Interviewer: The target is the anti-sigma factor antagonist from Mycobacterium asiaticum: MSPEDLIATSVERRAGVVLLTVTGEIDLSSAPHLAGAIDEVLAEEPAALIIDLSGVDFLASVGLQLLGQTGERSKGKRYFAVVATGPTTLRPIRLTGMDSKFELHTTVDDALREIPPPIE

The starting nanobody, numbered sequentially along its chain, is: QVQLQESGGGLVQAGGSLRLSCAGSGRTFPDMWMAWFRQAPGKEREFVSSIFWGNGGKVYRDSVKGRFTIARDNAANAVYLQMNSLKPEDTAVYYCAAIHLLRSPDYWGQGTQVTVSS

In silico complex, binder last:
């Protein structure tokens, strides 16, 4: 099993909203897989992107920085939120202040509820 | 075990500047973050800024972005917070923290008081 097999991503798409679900471990070896998935969905120019980390068992600093970069890439372009529930994801995000770069929710339903309504 | 010592707090008039320092003792790791938090009386502790020890990546709370600058000095095992254009709302006890994502507990300094008078 190669290092990139430590992570799995899946994408659900509805009317300009992309839900990217991540499971496994995000570390130096698996981060390129996640970065590729993010680049692919952002190339679709969605109105909203939600990255669900509820199935992530480990989030290293490279993953935190990737999420922060995704937040910066989304400013002024789309709603971007991260869903995190456990101590392996929520705590590192809050302690590093990375939630200053994106919306942070503990459930997908909360993230979906906060998507801004369309203008006009 | 990491020990953190903050310094540089004090009383300053609005519009003024202060530079906080946080000297650390103990082992550093590439996957370590150093952060500043602050707590005003009667309020919850809030994030101010952080820096990743591995590559120097920085995060700022929106309300301080452009006014505060975090920097590290690897040789001195220290992190700094340059605070410019200070406002009365910046008044708080400022805490330095060393955060290891895989290691518990996190390490916190004792805090340094910053008071900004109008």
């Amino acid at each position: 099993m190669s290092p990139e097999d430590l992570i799995a991503t899946s994408v659900e798409r509805r009317a300009g909203v992309v839900l990217l679900t991540v499971t496994g471990e995000i570390d130096l070896s698996s981060a390129p897989h996640l970065a590729g998935a993010i680049d692919e969905v952002l190339a679709e120019e969605p109105a909203a992107l939600i990255i669900d980390l509820s199935g992530v068992d480990f989030l290293a600093s490279v993953g935190l920085q990737l999420l922060g970069q995704t937040g910066e890439r989304s400013k002024g372009k789309r709603y971007f939120a991260v869903v995190a529930t456990g101590p392996t994801t929520l705590r590192p995000i809050r302690l590093t202040g990375m939630d200053s770069k994106f919306e942070l929710h503990t459930t997908v339903d909360d993230a979906l509820r906060e998507i801004p309504p369309p203008i006009e | 075990q990491v020990q953190l010592q903050e310094s540089g707090g004090g009383l300053v008039q609005a519009g003024g500047s202060l530079r906080l320092s946080c000297a650390g003792s103990g082992r550093t790791f590439p996957d370590m973050w150093m952060a500043w938090f602050r707590q005003a009386p009667g309020k919850e502790r809030e994030f101010v800024s952080s820096i990743f020890w591995g590559n120097g990546g920085k995060v700022y709370r929106d309300s301080v972005k452009g006014r505060f600058t975090i920097a590290r000095d690897n040789a001195a095992n220290a992190v700094y917070l340059q605070m410019n254009s200070l406002k009365p709302e910046d008044t708080a006890v400022y805490y330095c923290a060393a955060i290891h994502l895989l290691r518990s507990p996190d390490y916190w300094g004792q805090g340094t008081q910053v008071t900004v008078s109008s």

Designer: All structures here are computed models, and every binding outcome is a prediction drawn from them.

Interviewer: Imagine the nanobody with W33N/A35V/G57L. How does its affinity compare?

Designer: Predicted affinity is far lower, with no reliable pose. In CDR1, Trp33 hydrogen-bonds to the target's Ser61 and lies against its Leu64, Gln65, Thr96 and Met98. Asparagine probably cannot cover that surface, though the other mutations may contribute.

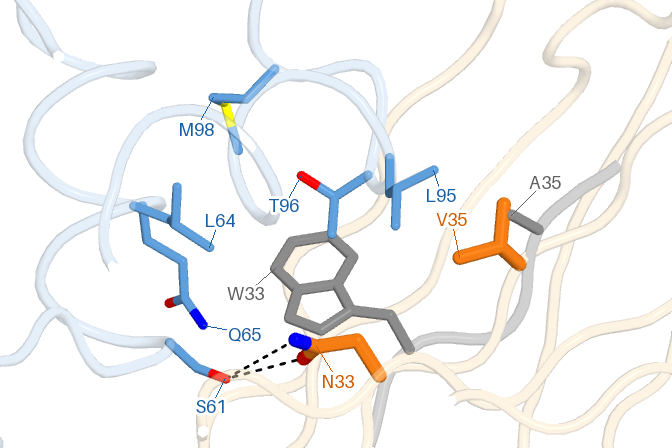
W33N/A35V near target Ser61, Leu95 and Met98, with old side chains gray, new ones orange and target residues blue. Only one of the repeated predictions is pictured each time, with dashes for its possible hydrogen bonds; the text counts only contacts that most of the models share.

Interviewer: What does D106E do to complex formation?

Designer: The prediction favors it, making this the best design so far. This CDR3 residue keeps its salt bridge to target Arg91, and glutamate's extra methylene plausibly supplies the reach for a new contact with target Leu95.

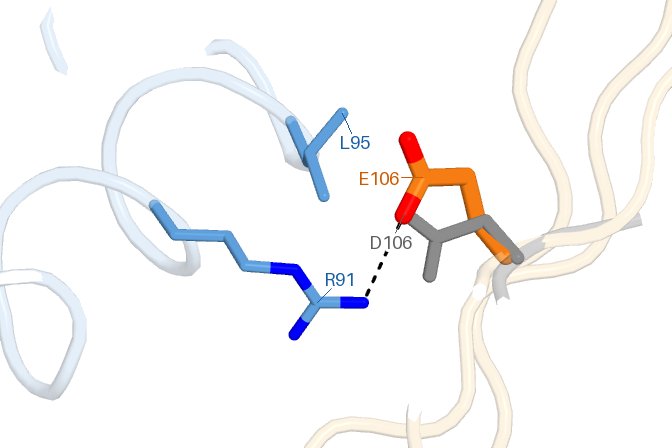
D106E beside target Arg91 and Leu95.

Interviewer: Following F52Y/N55R/L102A, how does it bind?

Designer: Far worse in the model, which finds no convincing placement. Beforehand, Phe52 rests on target Ser61 and Gln65, Asn55 hydrogen-bonds to that glutamine, and Leu102 meets target Phe58. This round cannot separate the three changes.

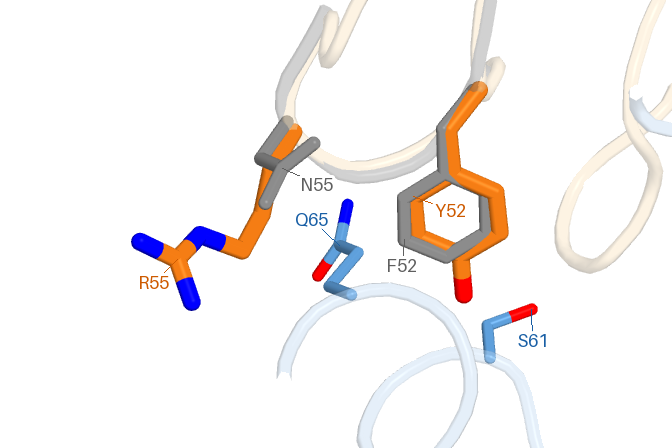
F52Y/N55R overlaid on the earlier pose, near target Ser61 and Gln65.

Interviewer: Where does N55Y/L101W land against the best design so far?

Designer: Far below it, with no dependable predicted complex. CDR3's Leu101 sits against target Ser61 and Pro92, where tryptophan may be too bulky. Tyrosine also replaces Asn55, the hydrogen-bond partner of target Gln65.

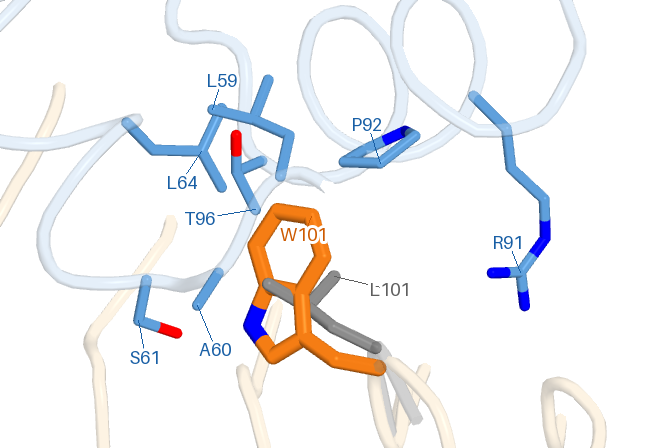
L101W overlaid on the earlier pose, near target Ser61, Leu64 and Pro92.

Interviewer: Would S50G/F52L impair recognition?

Designer: Yes, severely: the predicted pose becomes uncertain. CDR2's Ser50 nestles against target Thr96 and hydrogen-bonds to its backbone. Glycine lacks that hydroxyl, while leucine removes the ring facing target Ser61 and Gln65. Either loss could matter.

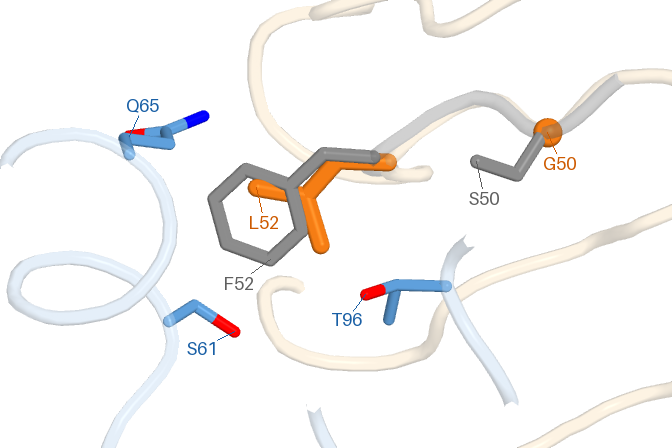
S50G/F52L overlaid on the earlier pose, near target Ser61, Gln65 and Thr96.

Interviewer: Suppose we add only N55D/G57A. What happens to affinity?

Designer: It is predicted to rise, so both CDR2 mutations carry forward. Asp55 gives up the hydrogen bond to target Gln65 and merely grazes it, as does Ala57, where glycine had no steady contact. Those contacts don't explain the gain; alanine might stiffen the loop.

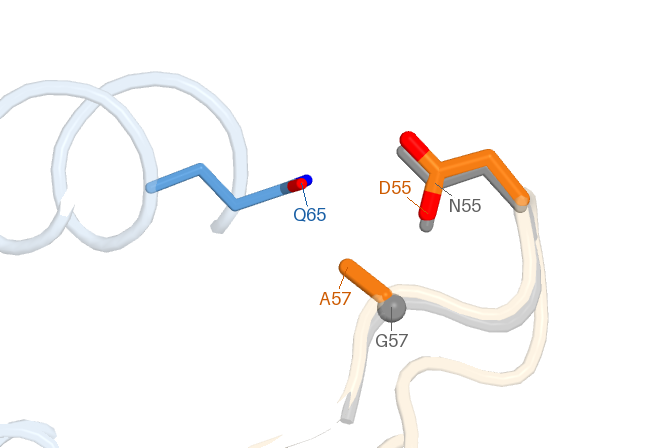
N55D/G57A beside target Gln65.

Interviewer: What do you predict for complex formation with S50N/V59Q?

Designer: It is strongly disfavored, and no clear pose emerges. Asparagine may crowd the spot where Ser50 bonds to target Thr96. Glutamine, meanwhile, puts a longer, polar group where Val59 fits against target Gly97, Met98 and Lys101.

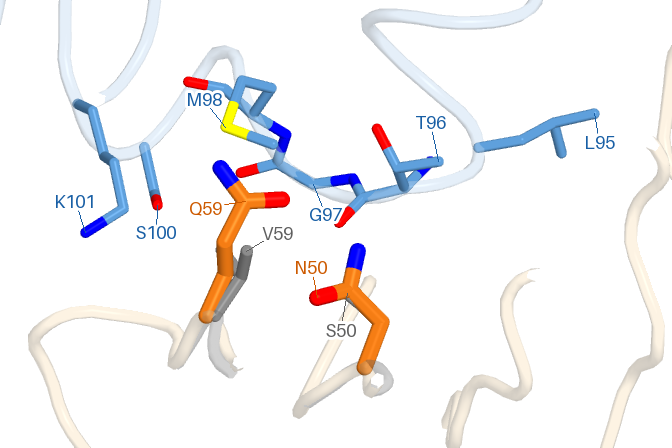
S50N/V59Q overlaid on the earlier pose, near target Thr96, Gly97 and Met98.

Interviewer: How does binding compare after W33R/L102Y?

Designer: It is expected to be much worse, with no trustworthy arrangement. Arginine puts a flexible, charged chain where Trp33's ring covers target Thr96 and Met98, which seems a poor match. The effect of tyrosine beside target Phe58 remains unresolved.

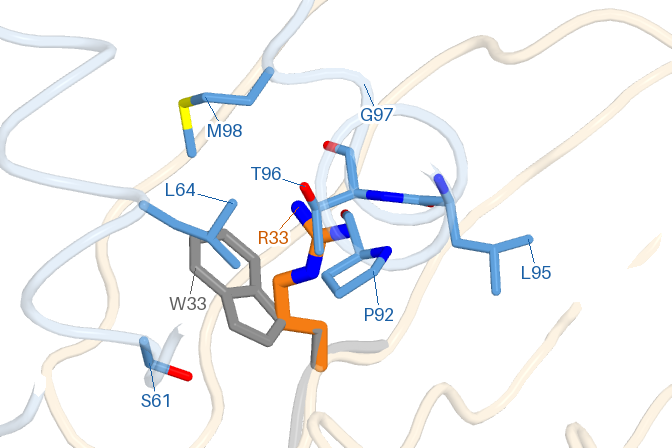
W33R overlaid on the earlier pose, near target Ser61, Thr96 and Met98.

Interviewer: Where does S50R/D55L rank?

Designer: Far below the best design so far; the model cannot place it with confidence. Asp55 only brushes target Gln65, so I suspect arginine overfills Ser50's space at target Thr96. Still, Ser50 has never changed alone.

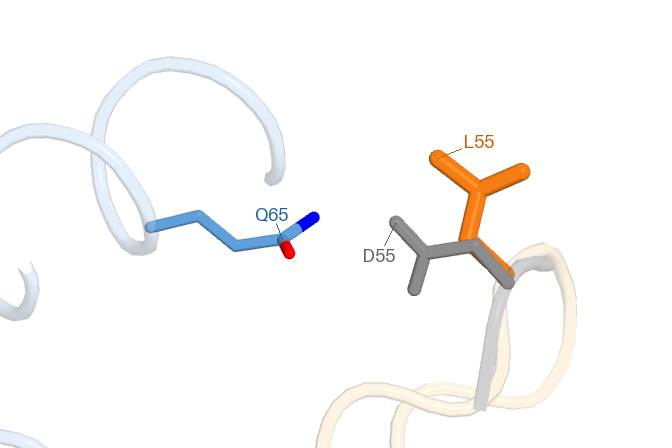
D55L overlaid on the earlier pose, near target Gln65.

Interviewer: F52Y/A57G/E106D would impair recognition. True?

Designer: True, and predicted to do so heavily. Tyr52 keeps the contact with target Ser61, but Gly57 loses its light touch on target Gln65, and Asp106 retains target Arg91 while losing Leu95. Undoing two earlier mutations probably costs, even though Asp55 gains a hydrogen bond to target Gln65.

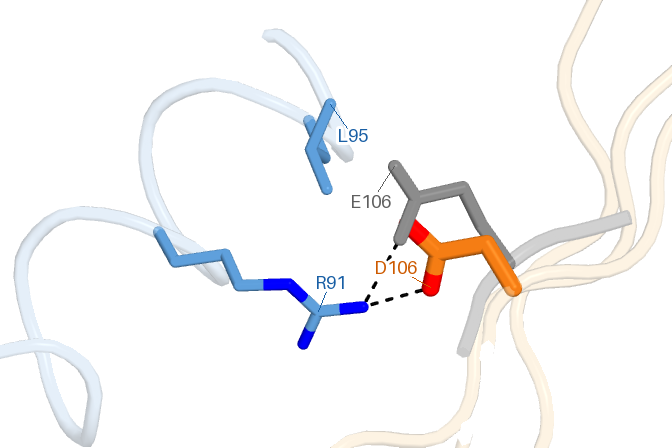
E106D beside target Arg91 and Leu95.

Interviewer: Imagine L102W alone. How does affinity compare?

Designer: Predicted affinity is roughly unchanged, so leucine stays. Tryptophan keeps the contact with target Phe58 and adds target Ala60. This CDR3 position apparently has room for bulk without rewarding it.

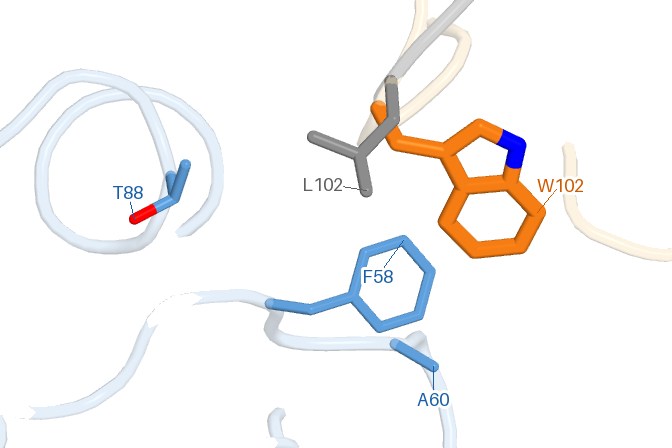
L102W beside target Phe58, Ala60 and Thr88.

Interviewer: How does F52Y/H100D/L102A affect complex formation?

Designer: It is favored in the prediction, giving a new best design so far. Tyr52 still rests on target Ser61, Asp100 skims target Arg91 as histidine did, and Ala102 nearly lets go of target Phe58. A negative charge near the arginine may help, but no salt bridge appears and no mutation is isolated. With two of these mutations tolerated here, N55R becomes the likelier problem in round three.

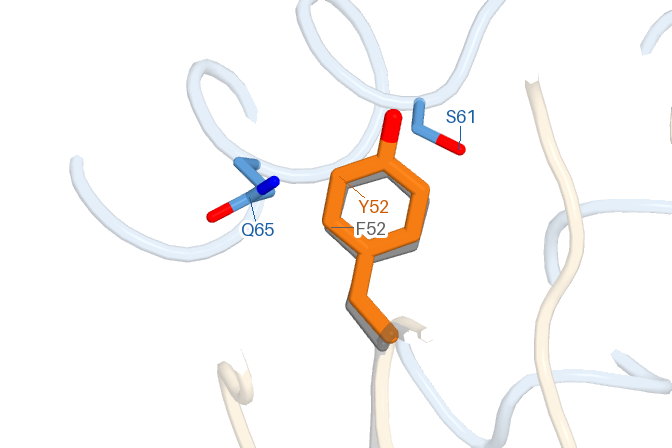
F52Y beside target Ser61 and Gln65.

Interviewer: And how does it bind following S104N?

Designer: Comparably, by prediction, so serine stays. In CDR3, Asn104 hydrogen-bonds to target Arg91, which serine simply leaned on. However, the binder's Arg103 loses its backbone hydrogen bond to that residue, and Leu101 leaves target Ala60. Gains and losses seem to cancel.

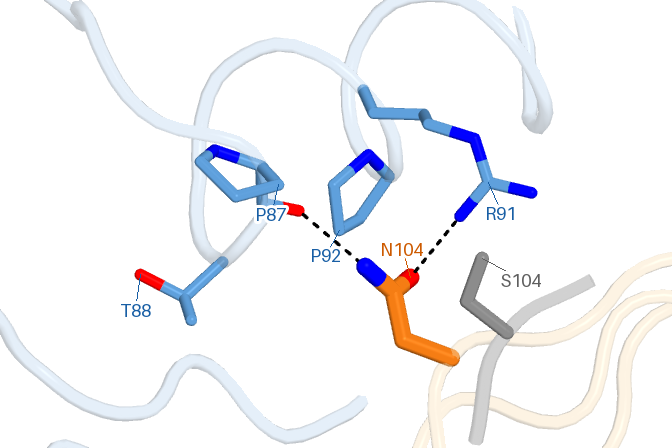
S104N near target Pro87, Thr88, Arg91 and Pro92.

Interviewer: Where does D55E/E106D land?

Designer: Its predicted binding falls below the best design so far. Glu55 reaches target Gln65 with a hydrogen bond, but Asp106 again keeps the salt bridge to target Arg91 without touching Leu95. That fits round two's preference for the longer acid at 106.

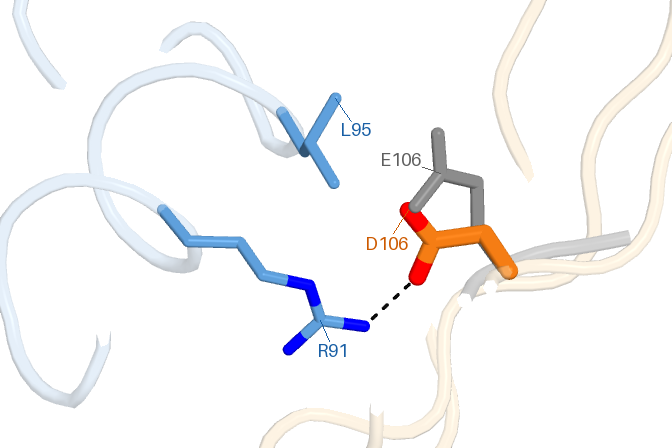
E106D beside target Arg91 and Leu95.

Interviewer: Is it true that G54P/I99V/S104N would impair recognition?

Designer: Yes, the model predicts a decline. Pro54 makes no steady contact, like glycine, and Val99 still meets target Leu95. Asn104 trades target Arg91 for glancing contacts with Pro87, Thr88 and Pro92. The binder's Trp33, Leu101 and Arg103 each lose a contact too. Since S104N alone is neutral, proline's rigidity or valine's smaller size may be responsible.

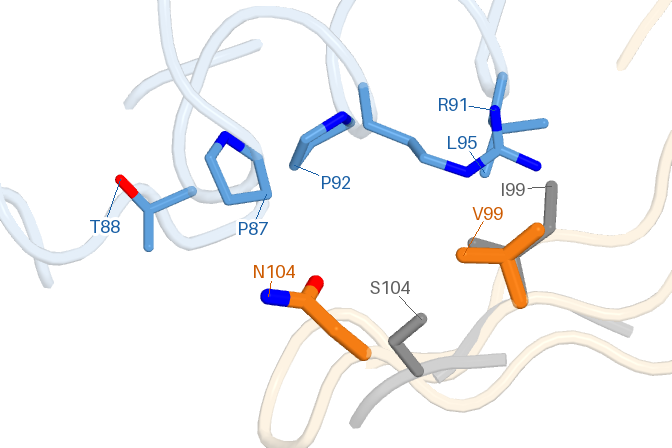
I99V/S104N near target Arg91, Pro92 and Leu95.

Interviewer: Picture a version differing only by D31T. What about its affinity?

Designer: Predicted affinity is much lower. In CDR1, Asp31 hydrogen-bonds to both the side chain and backbone of target Ser61, whereas threonine scarcely reaches it. The carboxylate looks like an anchor. Arg103 also loses its backbone bond to target Arg91, and a new bond from Asp55 to target Gln65 does not compensate.

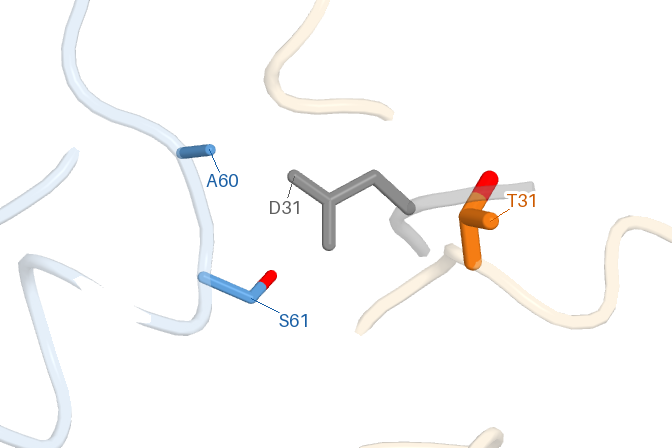
D31T beside target Ala60 and Ser61.

Interviewer: Which design is best overall?

Designer: The one from round twelve, carrying F52Y/N55D/G57A/H100D/L102A/D106E. It has a confidently modeled interface and is predicted to bind far better than the start: QVQLQESGGGLVQAGGSLRLSCAGSGRTFPDMWMAWFRQAPGKEREFVSSIYWGDGAKVYRDSVKGRFTIARDNAANAVYLQMNSLKPEDTAVYYCAAIDLARSPEYWGQGTQVTVSS

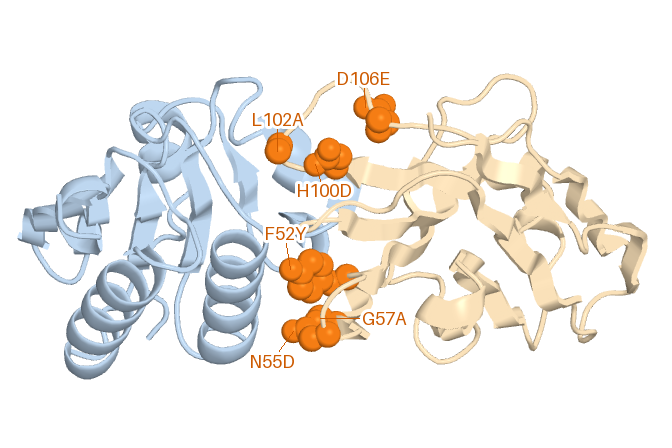
The final complex, with the target pale blue, the binder pale orange and side chains differing from the start as orange spheres.

Interviewer: What does this target want from a binder?

Designer: The predictions favor Asp31 bonding to target Ser61, and Glu106 pairing with target Arg91 while reaching Leu95. Single mutations support both choices.

Between them, the target's largely nonpolar patch around Pro92, Leu95, Thr96, Gly97 and Met98 is covered by the binder's Trp33, Val59, Ile99, Leu101 and framework Phe37 and Phe47. The models also favor a small hydroxyl at binder position 50 and an aromatic ring at 52, though that evidence comes from combined mutations. Positions 102 and 104 are more forgiving.

The predictions argue against shortening Glu106, removing Asp31's carboxylate, replacing Trp33 with a polar residue, or adding bulk at 50 or 101. They also give no reason to chase a hydrogen bond from position 55 to target Gln65, since every variant that regains it fares worse overall.